# Nanobody substitutions against DndE

The target, DNA sulfur modification protein DndE from Aquificae: MKFNRIILDKKISQKLFILKGRTGLTPNILCRFGLILSLKDPTVPDPKWYKQDGQELMRHVLLGDLDTILICLFKQRAYRDGVNLKDEKLLLELFRAHINRGAELLYNRIKNLSSIKELIDL

The starting binder, a 118-residue nanobody: QVQLVESGGGLVQAGGSLRLSCVVSGSTFNILAMGWYRQAPGKQRELVAAIFSDGDTIYVDSVKGRFTISKDNAKKTVYLQMNSLKPEDTADYFCNLEPRTGDGPDVWGQGTQVTVSS

This is the structural model for those sequences.
């Protein structure tokens, strides 16, 4: 799967700013945790829910050393959802949707967590 | 190298006002947003307000209607006008800069103390 960066929805960037204050983690790290939550969620996020008017995350910043495993996990989810893995445009749209939705799910879960330790242990 | 310098903190009675300033100095890069955070002793740091490069603002519920964030791009300065101050607003206030690209540095100021007495 080829891409150089993703651009978040501004409303998602706002939630990540709030989470940065609470956790001490930067948006790129928070997005990795969020992605896992989104891939576990049984619903498929709609790419049309999210604009591209927020923070830009370069691929190497977003994924870091976890690039191969996170992309593999995403593609496995896309395959289970019936997505044609040769459709590079749709894969990227869905990946971006999962990143945005994942950050939103993380934001909601941290409101209910008693400590940051539960997040780090994921 | 980018530096953030906060000023304008101090001791004030409840119901009073303060204006915080955050001056950005050093190299320039594409800024997405600037924000004010606060941390009381033994508490987590929390976002207070942020202003995007396009002028959009966000506030946490506890300060809405009392605090106003603004910027002066020519002076590279972000302001936080704090009105109707309460003892629970007592904290160390930090300015933070959010670059448009996520590969920019995570830049924080040293903080300015606000103490609101009853």
């Amino acid at each position: 799967m080829k891409f150089n960066r993703i651009i978040l929805d501004k409303k998602i960037s706002q939630k990540l700013f709030i989470l940065k204050g609470r956790t001490g983690l930067t948006p790129n790290i928070l997005c990795r945790f969020g992605l896992i939550l989104s891939l576990k969620d049984p619903t498929v996020p709609d790419p049309k829910w999210y604009k591209q008017d927020g923070q830009e995350l370069m691929r190497h910043v977003l994924l870091g050393d976890l690039d191969t495993i996170l992309i593999c996990l995403f593609k496995q989810r896309a395959y289970r959802d019936g997505v044609n893995l040769k459709d590079e445009k749709l894969l990227l749209e869905l990946f971006r949707a999962h990143i945005n939705r994942g950050a939103e799910l993380l934001y909601n879960r941290i409101k209910n967590l008693s400590s940051i330790k539960e997040l780090i242990d994921l | 190298q980018v530096q953030l310098v906060e000023s304008g903190g101090g001791l004030v009675q409840a119901g009073g006002s303060l204006r915080l300033s955050c001056v950005v100095s050093g190299s320039t890069f594409n800024i997405l947003a600037m924000g004010w955070y606060r941390q009381a002793p033994g508490k987590q740091r929390e976002l207070v307000a942020a202003i995007f490069s396009d002028g959009d603002t966000i506030y946490v519920d506890s300060v809405k209607g009392r605090f106003t964030i603004s910027k002066d791009n020519a002076k590279k300065t972000v302001y936080l006008q704090m009105n109707s101050l309460k003892p629970e607003d007592t904290a160390d206030y930090f300015c933070n800069l959010e670059p448009r690209t996520g590969d920019g540095p995570d830049v924080w100021g040293q903080g300015t103390q606000v103490t609101v007495s009853s």

Numbering is sequential along each chain, not an antibody scheme. Every structure and binding outcome here comes from prediction, not measurement.

The target site combines a helical face, bearing Lys10, Gln14, Phe17, Ile18, Lys20 and Gly21, with a strand from Gly54 to Met58. Initially, binder Leu32, Ala33, Phe52 and Glu98 surround target Phe17. Binder Asp54 and Asp56 form salt bridges with target Lys10, as binder Glu98 and Asp106 do with target Lys20. The CDR3 backbone hydrogen-bonds to the target strand.

Each design modifies the reference, the best binder so far.

## Ile58→Val + Asp106→Gly

Q: Is this pair predicted to be affinity-enhancing, affinity-reducing or affinity-neutral?

A: Affinity-reducing, so the reference stays. In CDR2, Val58 still touches target Gln14. In CDR3, Gly106 gives up the salt bridge to target Lys20 and packing against target Thr26. Losing that charge pair is the likelier cause, though it is not isolated.

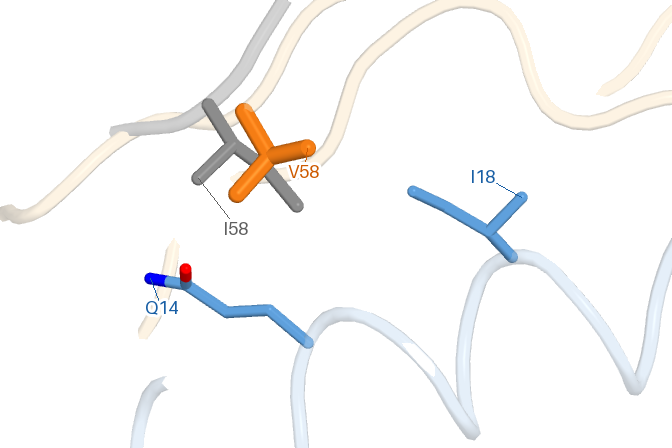
Ile58→Val beside target Gln14 and Ile18, with the old side chain gray, the new one orange and target residues blue. Here and below, any dashes link polar atoms that lie close in one sampled model; the discussion ignores those that don't recur across predictions.

## Arg100→Asn + Gly102→Pro

Q: Are these substitutions deleterious to predicted binding?

A: Yes, severely, and both are dropped. In the reference, both CDR3 residues pair their backbones with that of target Glu56; the variant cannot be placed reliably. Proline lacks an amide hydrogen and restricts backbone shape, so it plausibly disrupts this pairing.

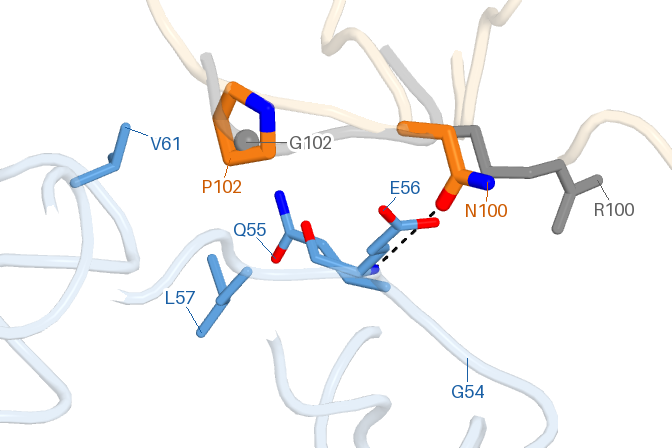
Arg100→Asn + Gly102→Pro near target Gln55, Glu56 and Leu57.

## Asp54→Tyr + Asp56→Ile

Q: Would this pair be expected to raise or lower binding relative to the reference?

A: Lower it, most likely; neither is kept. Both CDR2 salt bridges to target Lys10 disappear. Tyr54 instead rests against that lysine and hydrogen-bonds to target Gln14, which Ile56 only grazes. These contacts apparently cannot replace the charge attraction.

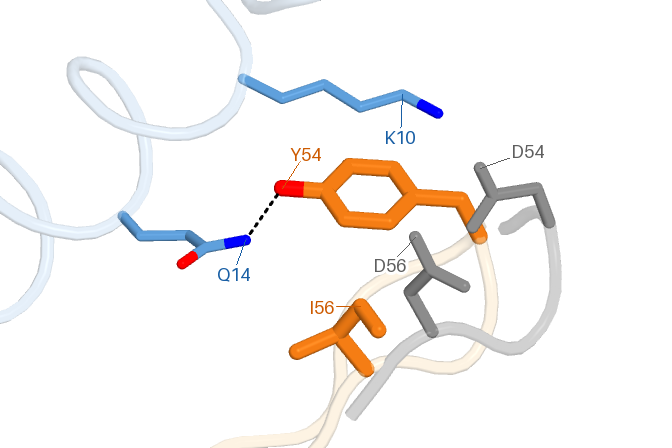
Asp54→Tyr + Asp56→Ile beside target Lys10 and Gln14.

## Asp103→Gln

Q: Does this substitution enhance, reduce or preserve predicted affinity?

A: It roughly preserves it, and the reference stands. CDR3 Asp103 only brushes target Met58 and Val61, whereas glutamine packs against that valine and hydrogen-bonds to target His60. The backbone bond between binder Gly102 and target Glu56 is lost, perhaps offsetting those gains.

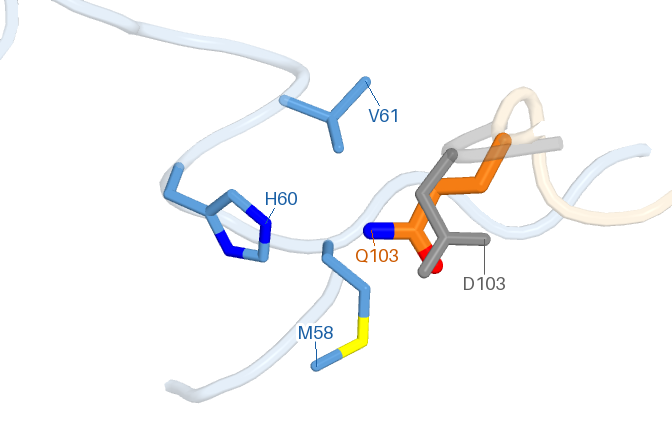
Asp103→Gln near target Met58, His60 and Val61.

## Ile58→Leu + Asp106→Thr

Q: Does this pair harm modelled binding?

A: Yes, and it is discarded. The contact at binder position 58 shifts from target Gln14 to Ile18, while Thr106 loses hold of target Lys20 and Thr26. A second setback on removing Asp106 suggests its charge matters, although position 58 changes both times.

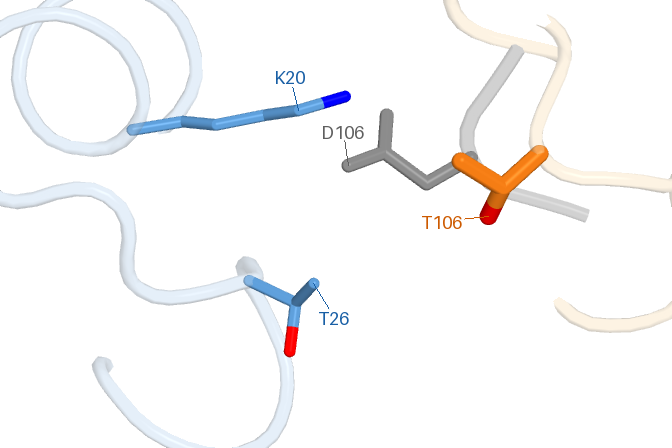
Asp106→Thr beside target Lys20 and Thr26.

## Phe52→Leu + Gly102→Ala

Q: Should predicted binding rise or fall with these substitutions?

A: Neither; it stays about level, and the reference is retained. In CDR2, Phe52 touches target Lys10, Gln14 and Phe17, but the smaller leucine reaches only the lysine. Ala102 keeps the backbone bond to target Glu56 and adds packing against target Gln55. A loss and a gain may cancel.

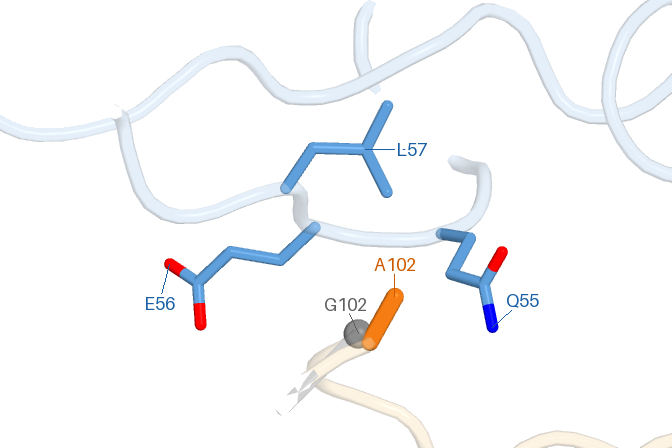
Gly102→Ala beside target Gln55, Glu56 and Leu57.

## Glu98→Thr + Gly104→Leu

Q: Is this CDR3 pair computed to be affinity-enhancing, affinity-reducing or affinity-neutral?

A: Affinity-enhancing, and the design becomes the reference. Thr98 keeps contact with target Phe17 but gives up glutamate's salt bridge to target Lys20 and hydrogen bond to target Gln55. Leu104, like glycine before it, makes no consistent contact. Binder Leu47 and Ala50 now meet target Phe17, while binder Leu32 and Tyr37 lose their contacts with it. This repacking may help, but neither substitution can be credited alone.

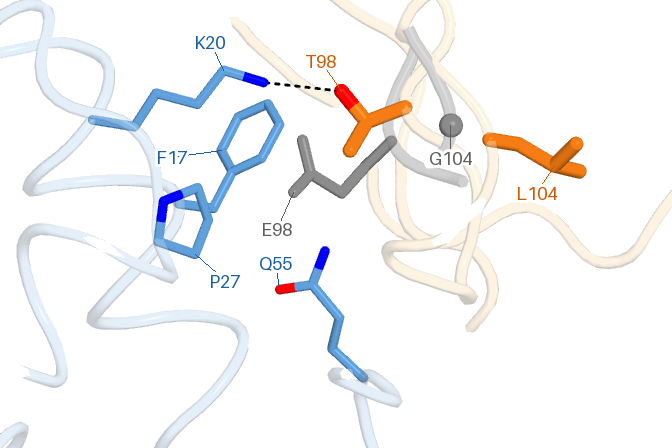
Glu98→Thr + Gly104→Leu with target Phe17, Lys20, Pro27 and Gln55.

## Ala33→Ser + Phe52→Asn

Q: Is this pair expected to be deleterious to binding?

A: Yes, strongly, so it is dropped. CDR1 Ala33 and CDR2 Phe52 both lie against target Phe17 in the reference, and the variant has no dependable docking arrangement. Polar side chains probably make poorer partners for that hydrophobic ring.

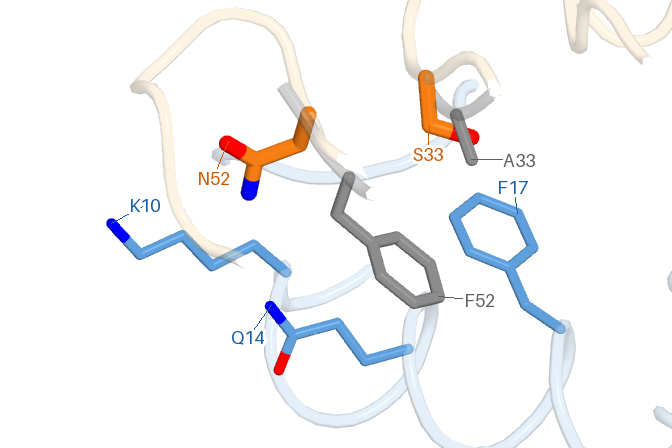
Ala33→Ser + Phe52→Asn near target Lys10, Gln14 and Phe17.

## Ala50→Leu + Gly102→Ile

Q: Would these substitutions be expected to raise or lower binding?

A: Lower it greatly; the reference holds. CDR2 Leu50 still meets target Phe17, but binder Ala33 no longer does. Ile102 retains the backbone bond and adds contacts with target Pro27, Asn28, Leu57 and Val61. The contacts do not readily explain so large a fall, though either bulkier residue might distort a close fit.

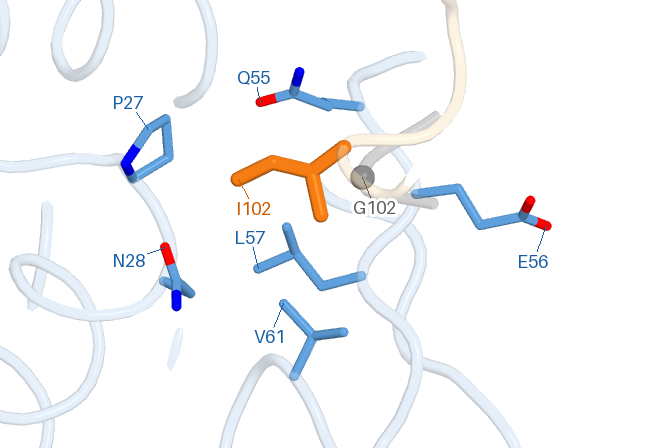
Gly102→Ile among target Pro27, Asn28, Glu56, Leu57 and Val61.

## Pro99→Leu

Q: How is this substitution's predicted effect on affinity categorised?

A: Affinity-reducing, so proline stays. CDR3 Pro99 scarcely reaches target Gln55, while Leu99 hydrogen-bonds to it through its backbone. That gain does not explain the decline; proline's rigidity may help shape the loop.

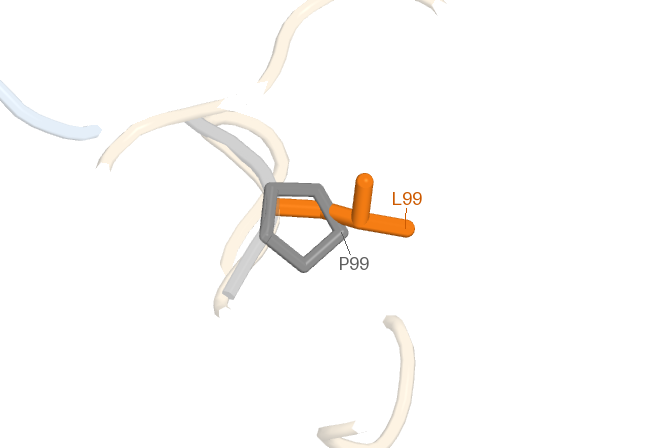
Pro99→Leu, with no target residue near enough to draw.

## Ile58→Val

Q: Is this substitution alone deleterious to predicted binding?

A: No, it is about neutral, and is not adopted. The shorter side chain loses target Phe17 but keeps target Ile18. This tolerance points further toward Asp106→Gly as the first design's liability, although the reference has since changed.

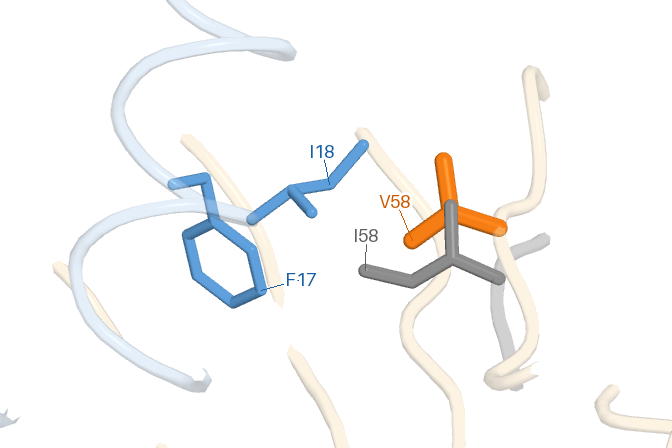
Ile58→Val beside target Phe17 and Ile18.

## Gly102→Ala

Q: Would this substitution alone be expected to raise or lower binding?

A: Raise it, most likely, giving a new reference. Ala102 preserves the backbone bond to target Glu56 and adds packing against target Leu57. Binder Asp56 also gains a salt bridge to target Lys11. A methyl group seems to fill a small space without disturbing the strand pairing. The gain hints that Phe52→Leu carries a cost in the earlier combination.

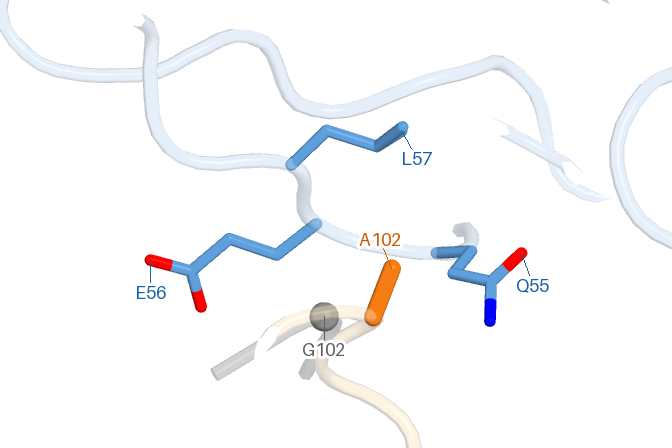
Gly102→Ala alongside target Gln55, Glu56 and Leu57.

## Ala50→Val + Arg100→Asn

Q: Does this pair enhance, reduce or preserve modelled affinity?

A: It reduces it and is set aside. Val50 still touches target Phe17, and Asn100 keeps arginine's bonds to the backbone of target Gly54 and Glu56. Losses appear elsewhere, including binder Leu47's contact with target Phe17. As with Leu50, crowding near the ring is possible but unproven.

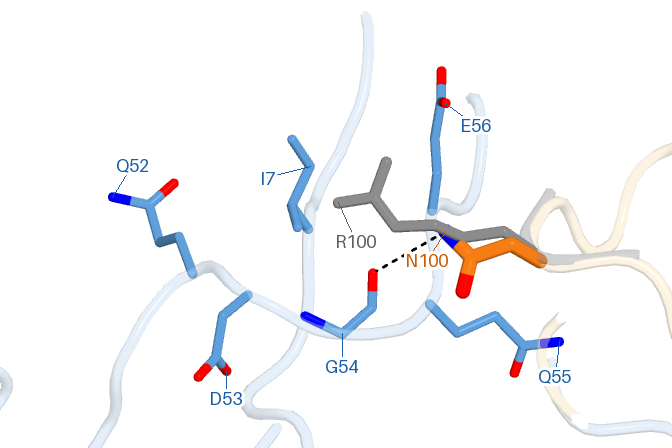
Arg100→Asn near target Asp53, Gly54, Gln55 and Glu56.

## Arg100→Lys + Asp103→Asn

Q: Do these substitutions impair predicted binding?

A: No, they are roughly neutral, and the reference is unchanged. Lys100 loses the bond to target Gly54 but still pairs with the backbone of target Glu56. Asn103 loses target Val61 but keeps aspartate's packing and hydrogen bond at target Met58. Hydrogen bonding may matter more than charge at binder position 103.

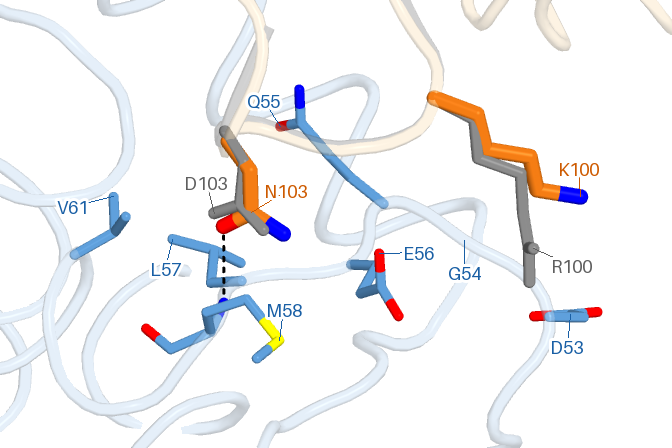
Arg100→Lys + Asp103→Asn near target Gly54, Glu56, Met58 and Val61.

## Asp56→Asn + Ala102→Arg

Q: Is binding expected to strengthen or weaken with this pair?

A: To weaken sharply, so neither is kept. Asn56 retains the hydrogen bond to target Gln14 but loses the salt bridge to target Lys11. Arg102 keeps the backbone bond and packs against target Pro27, Gln55 and Leu57, yet brings positive charge close to target Lys20. Repulsion and bulk are plausible causes, though the lost bridge may contribute.

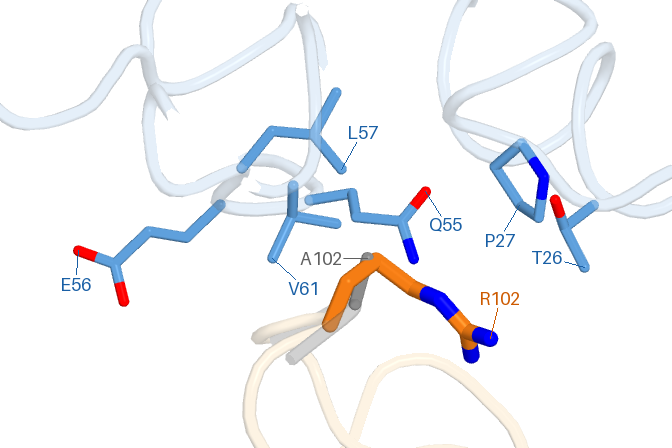
Ala102→Arg among target Pro27, Gln55, Glu56 and Leu57.

## Asp56→Tyr + Ile58→Phe

Q: Is this pair predicted to be affinity-enhancing, affinity-reducing or affinity-neutral?

A: Affinity-enhancing, and both enter the reference. Tyr56 trades aspartate's polar bonds with target Lys11 and Gln14 for packing against that glutamine, which now hydrogen-bonds to binder Asp54. Phe58 keeps target Ile18 but loses target Phe17. Broad aromatic rings may cover this helix better, although their separate contributions are unknown.

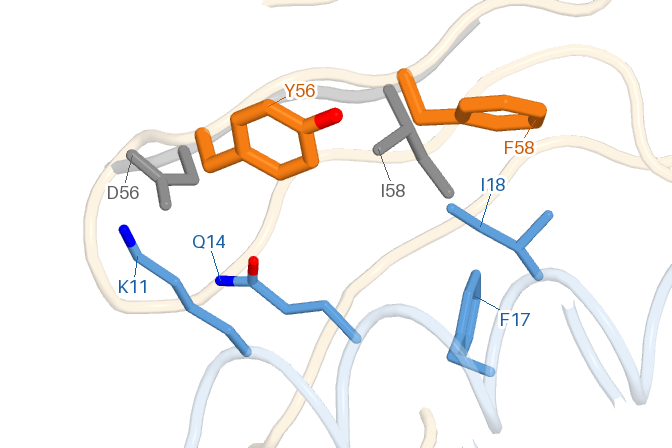
Asp56→Tyr + Ile58→Phe beside target Lys11, Gln14, Phe17 and Ile18.

## Asp56→Tyr + Ile58→Phe + Glu98→Thr + Gly102→Ala + Gly104→Leu

The best design overall carries these five substitutions. Its interface is confidently modelled, and its predicted binding is far better than the starting binder's.

Its sequence: QVQLVESGGGLVQAGGSLRLSCVVSGSTFNILAMGWYRQAPGKQRELVAAIFSDGYTFYVDSVKGRFTISKDNAKKTVYLQMNSLKPEDTADYFCNLTPRTADLPDVWGQGTQVTVSS

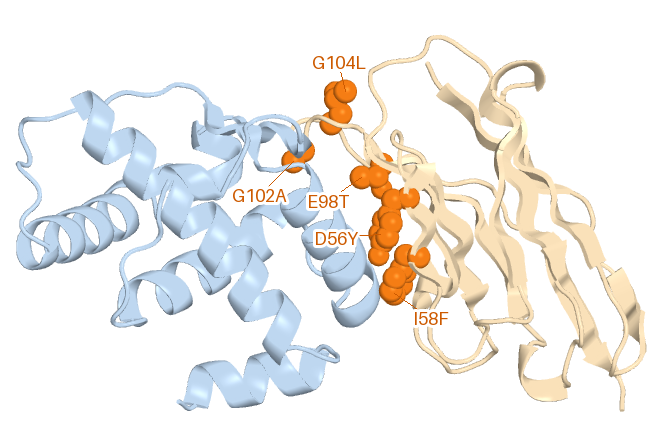
The final complex, with the target pale blue, the binder pale orange and side chains that differ from the start as orange spheres.

## What this target wants

On the helix, the predictions favor a largely nonpolar cradle for target Phe17, formed by binder Ala33, Leu47, Ala50, Phe52 and Thr98. Binder Tyr56 and Phe58, favored as a pair, cover target Gln14 and Ile18. Acidic side chains appear useful at binder positions 54 and 106, opposite target Lys10 and Lys20.

Along the strand, they favor backbone bonds from binder positions 100 and 102 to target Glu56. In that loop, the binder does best with proline at 99, a small alanine at 102 and a hydrogen-bonding side chain at 103, beside target Met58.

They disfavor leucine at binder position 99 and designs with proline or bulky residues at 102, larger residues at 50, polar residues at both 33 and 52, or no acid at 54 or 106. Except for position 99, these cautions are inferred from paired substitutions.